# Fitting a minibinder to restriction endonuclease subunit S

How can a small protein grip a surface where oily side chains lie among charged ones? It must cover the nonpolar groups without stranding polar groups away from water. Here an 84-residue minibinder faces that problem on restriction endonuclease subunit S, possibly a single domain of it. All structures and changes in binding are computed, not measured.

Target sequence: MGSKWKRVIVADVCTSIVDCVNKTAPVVEYPTDYKMIRTPNIRAGKVTLDGCRYVEKEVYETWTRRSKPQKGDVLLTREAPLGEVGIITTDENIFLGQRIMQYRADKNKIDPYFLLYSFLSPDLQQQFSMHEGSGSVVSHIRVGDCSKFEINITPLDLL

Starting binder: MRRRFEDDDDKRPSFIALAIMISNVFWKYKKKGIEPTEEEVLKDFLKKVKRFFETNPGFKYGFSEKEFKQIFKRLYKEYKEYEE

Folding the sequences together gives this model.
Amino acid sequence: MGSKWKRVIVADVCTSIVDCVNKTAPVVEYPTDYKMIRTPNIRAGKVTLDGCRYVEKEVYETWTRRSKPQKGDVLLTREAPLGEVGIITTDENIFLGQRIMQYRADKNKIDPYFLLYSFLSPDLQQQFSMHEGSGSVVSHIRVGDCSKFEINITPLDLL
Amino acid sequence: MRRRFEDDDDKRPSFIALAIMISNVFWKYKKKGIEPTEEEVLKDFLKKVKRFFETNPGFKYGFSEKEFKQIFKRLYKEYKEYEE
């Protein structure tokens, strides 16, 4: 019965979909153990720490109060540039800068790498690009639209 | 005793990518209201798989040509049998 190829809304296969805190974090100019991921850190399926920003522990705890990014979370840039995707593979204490969405796969329903590769696929990239503005409007994906993307999933026993 | 590709830690990521690419091919045709032939699906599948790994070079492709053909036949059959 649940053994069909089907098209689902991404929210139905995630335990959480969380936007970044919509406020500029007070960064410091020296390395700390608490690292802010910005949109340039998210590229081609990867989340890197090169050129990340640093904060003090208190700021980190405040910015991660709703959710602490963890291994397996898939990040999507909502703008600047729109549609970049990466999976968290580090154990470092990271948090999200502005314009980033965090997707946590429900491992009972979908593999985190299946979610990542779906977001990298032509299907999802086309869905993201449909948010490019016409003419003079700056392209972005609205937070409210991020739970509504559709993905094709395999029968449960295929994977 | 044979293991499925999806159960091998080294092969599973490539298998996942292939499963997604065939679903993308079928979805493209479904949006157009067109029923593709197996040959048309294979042609588009080859193109999408190549492009996926070219644009995502940090992810290794792990299948021989023989394995690729075997996987395509399997995925095509599974899709046709279990499509919604």
């Amino acid at each position: 019965m649940g053994s069909k190829w089907k098209r689902v809304i991404v929210a139905d296969v995630c335990t959480s979909i969380v936007d970044c805190v919509n406020k500029t974090a007070p960064v410091v100019e020296y390395p700390t153990d608490y690292k802010m991921i910005r949109t340039p850190n998210i590229r081609a399926g990867k989340v890197t720490l090169d050129g990340c920003r640093y904060v003090e522990k208190e700021v980190y705890e405040t910015w991660t109060r709703r959710s602490k990014p963890q291994k397996g979370d898939v990040l999507l840039t909502r703008e600047a540039p729109l549609g970049e995707v990466g999976i968290i593979t580090t154990d470092e204490n990271i948090f999200l800068g502005q314009r980033i969405m965090q997707y946590r796969a429900d491992k009972n329903k979908i593999d985190p790498y299946f979610l990542l590769y779906s977001f990298l696929s032509p299907d999802l990239q086309q869905q993201f690009s449909m948010h490019e503005g016409s003419g003079s409007v700056v392209s972005h994906i609205r937070v409210g639209d991020c739970s509504k993307f559709e993905i094709n999933i395999t029968p449960l026993d295929l994977l | 005793m044979r293991r499925r590709f999806e159960d091998d830690d080294d092969k599973r990521p490539s298998f996942i990518a292939l499963a997604i690419m065939i679903s993308n091919v079928f979805w493209k045709y479904k949006k157009k209201g067109i029923e593709p032939t197996e040959e048309e699906v294979l042609k588009d599948f080859l193109k999408k798989v190549k492009r996926f790994f070219e644009t995502n070079p940090g992810f290794k492709y792990g299948f021989s040509e023989k394995e690729f053909k075997q996987i395509f036949k399997r995925l095509y059959k599974e899709y046709k049998e279990y499509e919604e």

Each trial makes a mutation in the current lead, the best binder so far.

## F59W

How does F59W compare with the current lead?

Result: It probably underperforms. Loop residue F59 nestles against target G45, K46, L116 and Y117, whereas tryptophan keeps only Y117. The binder shifts, and its R12 loses a salt bridge to target D111. The larger ring seems too bulky for this niche.

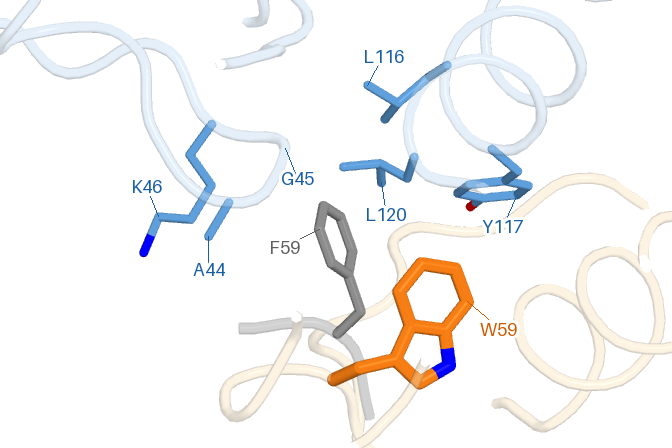
F59W beside target G45, K46, L116 and Y117, with the old side chain gray, the new one orange and target residues blue. The close-ups each come from a single predicted structure, whose polar contacts are dashed; a bond that most other predictions lack is treated as absent in the text.

## E84Q

Is it true that E84Q would impair recognition of the target?

Result: No, predicted recognition stays steady. The terminal glutamate only grazes target W5, K6 and R7, and glutamine makes no lasting contact. The charge appears dispensable.

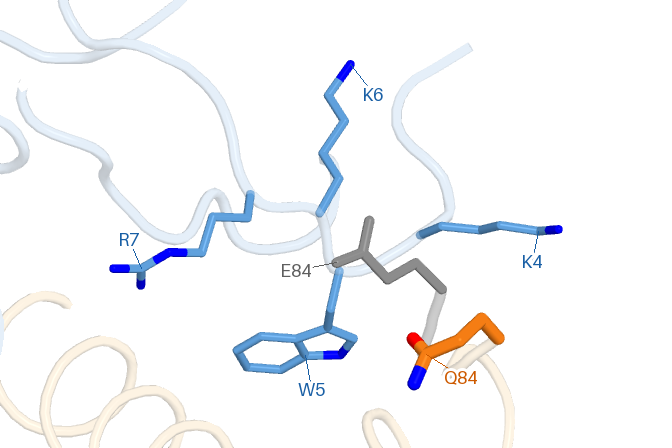
E84Q near target W5, K6 and R7.

## N56Y

Does N56Y weaken predicted binding?

Result: No, it improves it. Loop residue N56 rests on target L120. Tyrosine keeps that contact, reaches target A44 and hydrogen-bonds to the L120 backbone. A ring with a polar tip plausibly suits this mix of nonpolar surface and exposed backbone. N56Y joins the current lead.

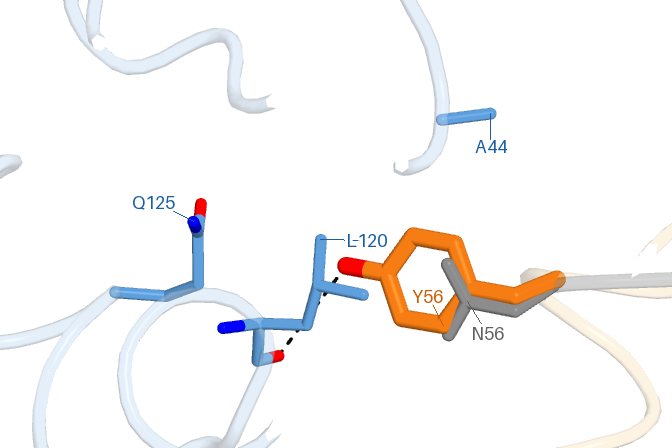
N56Y with target A44, L120 and Q125.

## Y79V

How does Y79V fare against the current lead?

Result: It probably underperforms by a wide margin. Both side chains touch target W5 from helix 3, but with valine the binder shifts, and its I16 loses target D111 and L159. Short, branched valine may be unable to reach W5 without disturbing the wider fit.

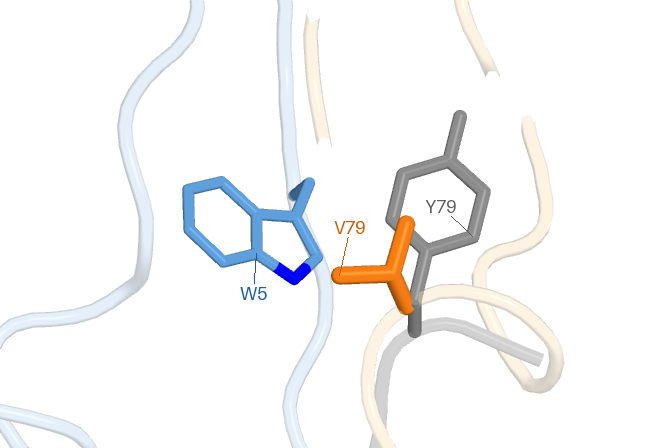
Y79V beside target W5.

## E78Q

Would E78Q impair recognition?

Result: Yes, predicted recognition suffers. In helix 3, E78 lies against target L158, and its backbone hydrogen-bonds to target W5. Glutamine only brushes both, and binder G58 and F59 lose target K46. Why so similar a side chain does this is unclear.

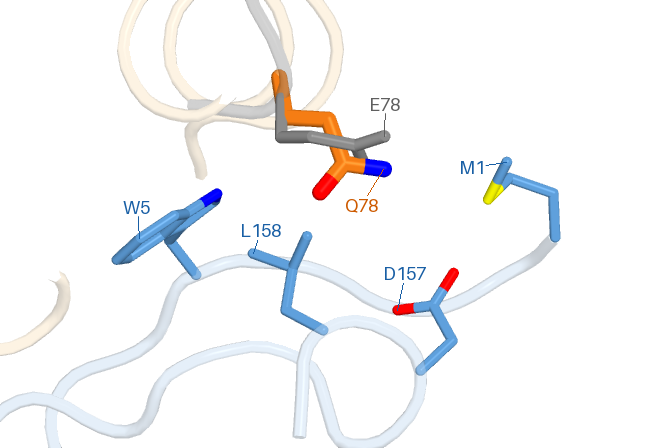
E78Q near target W5, D157 and L158.

## P13L

Does P13L impair predicted binding?

Result: No, binding is expected to improve. In helix 1, proline touches target Y117, while leucine spans both Y113 and Y117. Its longer nonpolar side chain likely covers these aromatic rings more fully. P13L is carried forward alongside N56Y.

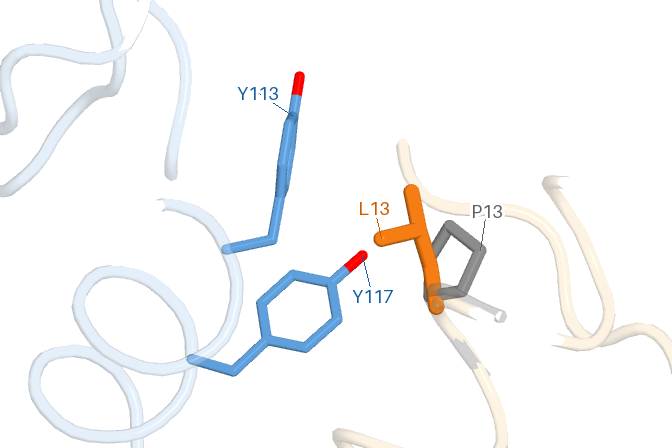
P13L with target Y113 and Y117.

## F26L

How does F26L measure up to the current lead?

Result: It probably underperforms. Neither residue at this helix 1 position touches the target consistently, so direct contacts do not explain the loss. Phenylalanine may support the binder's own fold.

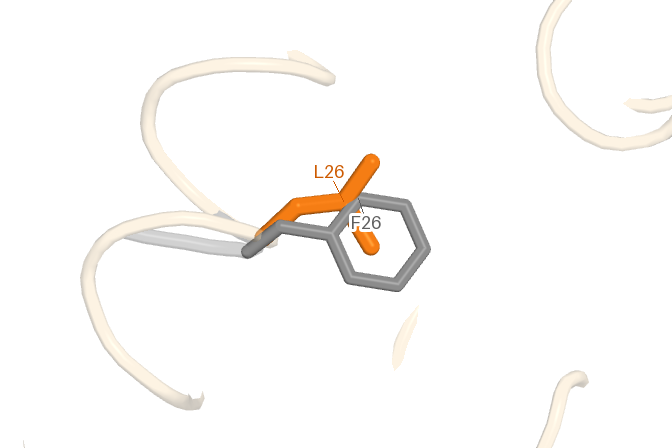
F26L, with no target residue close enough to be drawn.

## Y79M

Is it true that Y79M would impair recognition?

Result: No, predicted recognition holds. Like tyrosine, methionine lies against target W5, and it also reaches target M1. Taken with valine's result, this suggests that length matters here more than an aromatic ring. The current lead keeps Y79.

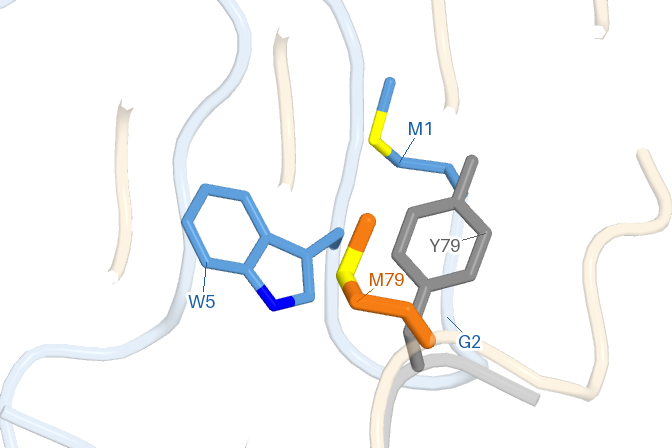
Y79M with target M1 and W5.

## A17V

Does A17V weaken predicted binding?

Result: No, it is left intact. Alanine and valine both meet target Y117 from helix 1. The extra bulk apparently fits but finds no new partner.

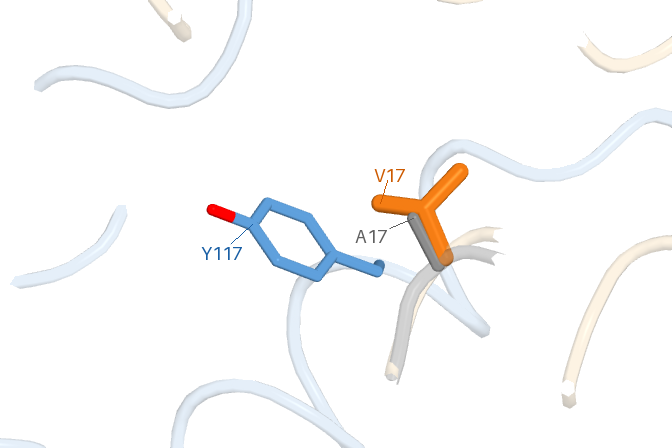
A17V beside target Y117.

## Y82Q

Where does Y82Q stand relative to the current lead?

Result: It probably matches it. Y82, in helix 3, forms a backbone-to-backbone hydrogen bond with target W5. Glutamine also bonds to the W5 backbone and leans on target K4 and W5, so the ring seems unnecessary.

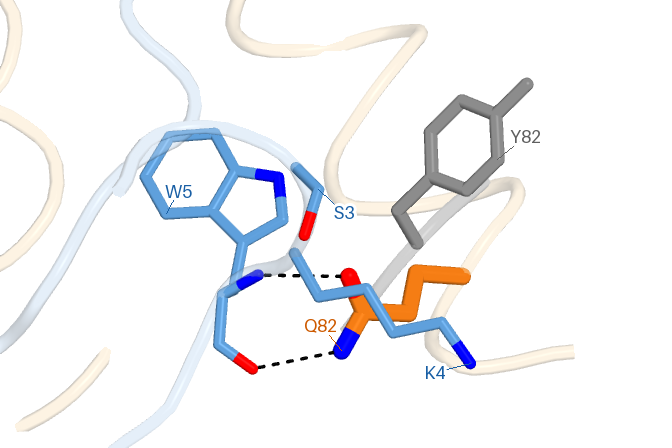
Y82Q with target K4 and W5.

## F15M

Would F15M impair recognition?

Result: No, predicted recognition is about the same. From helix 1, phenylalanine covers target L158 and L159, while methionine retains only L159. A flexible nonpolar chain appears sufficient.

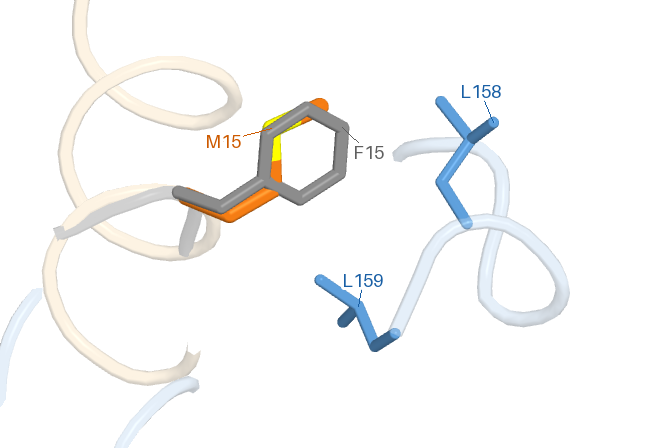
F15M beside target L158 and L159.

## W27I

Does W27I impair predicted binding?

Result: No, it barely changes. Tryptophan in helix 1 lies against target R7, whereas isoleucine touches target D123. Binder Y79 gains a hydrogen bond to target N152 as other contacts fade, so gains and losses may balance.

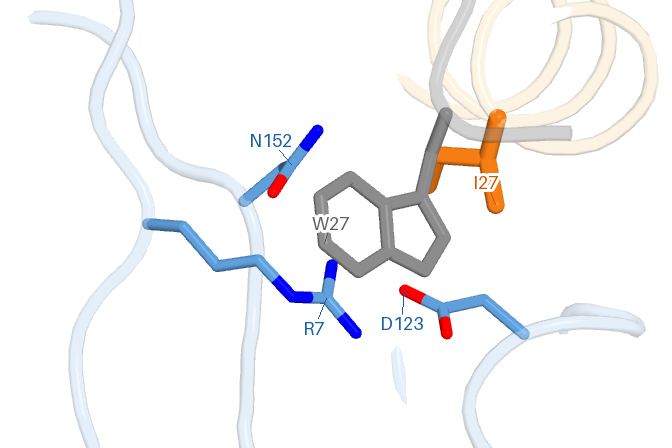
W27I with target R7, D123 and N152.

## E78T

How does E78T compare with the current lead?

Result: It probably performs equally well. Threonine gives up glutamate's hold on target W5 and L158, only skimming them and target T154. Glutamine also gave up that hold, so neither this nor the missing charge alone explains its poorer outcome. New hydrogen bonds from binder S23 to target N152 may compensate here.

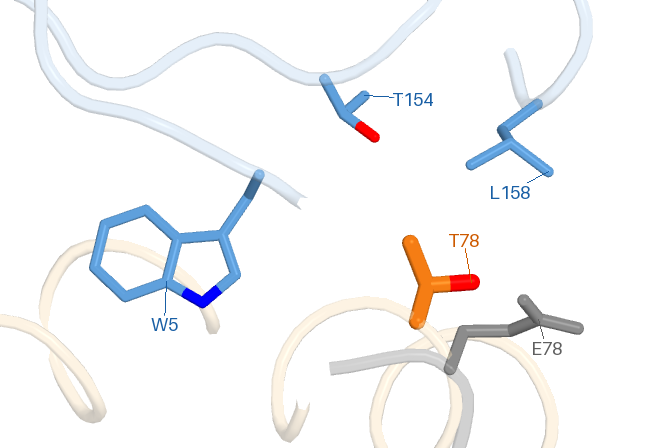
E78T near target W5, T154 and L158.

## A19V

Is it true that A19V would impair recognition?

Result: No, predicted recognition stays level. In helix 1, alanine touches target T154 and valine touches target L159 instead, apparently an even trade.

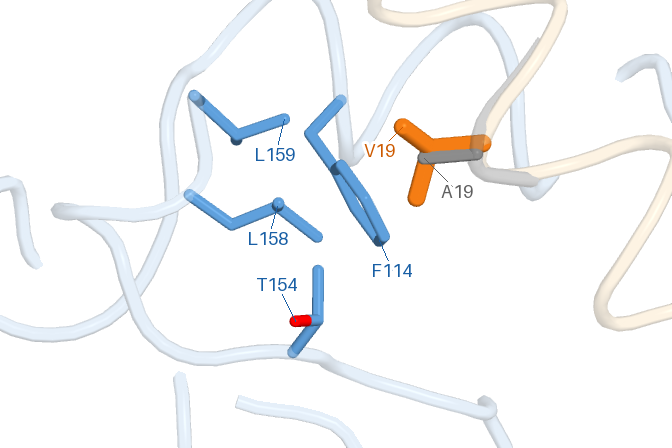
A19V with target T154, L158 and L159.

## N24H

Does N24H weaken predicted binding?

Result: No, it is preserved. Asparagine in helix 1 hydrogen-bonds to the backbone of target D123. Histidine also bonds to D123 and rests against it and target N152, but binder M21 loses target S121 and P122. Either polar side chain seems suitable.

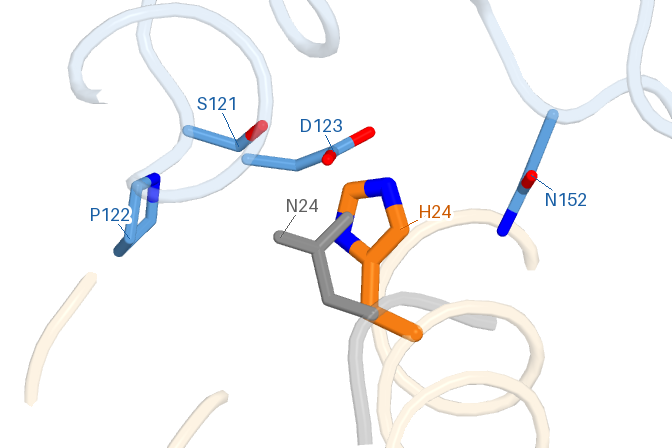
N24H with target S121, P122, D123 and N152.

## What does this target want from a binder?

The best design carries N56Y and P13L. It is predicted to bind better than the starting binder, and its interface is modelled with confidence.

Final binder: MRRRFEDDDDKRLSFIALAIMISNVFWKYKKKGIEPTEEEVLKDFLKKVKRFFETYPGFKYGFSEKEFKQIFKRLYKEYKEYEE

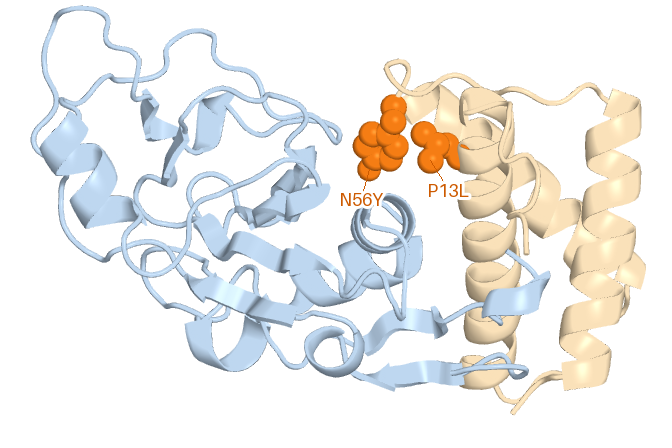
The final complex, with the target pale blue, the binder pale orange and the changed side chains as orange spheres.

The predictions favor nonpolar cover for target Y113, F114, Y117 and L120, supplied by binder L13, I16, A17, I20, F52 and F59. Leucine is preferred to proline at binder position 13, and tyrosine to asparagine at 56, where it both packs and hydrogen-bonds. Target W5 appears to need a long side chain at binder position 79, such as tyrosine or methionine.

Around these patches, binder R3 and R12 form salt bridges with target D111, and binder position 24 offers target D123 a hydrogen bond. Binder positions 15, 17, 19, 27, 82 and 84 tolerate the replacements tried, without predicted gain.

The predictions disfavor tryptophan at binder position 59, glutamine at 78 and especially valine at 79. They also favor keeping binder F26, although it has no steady contact with the target.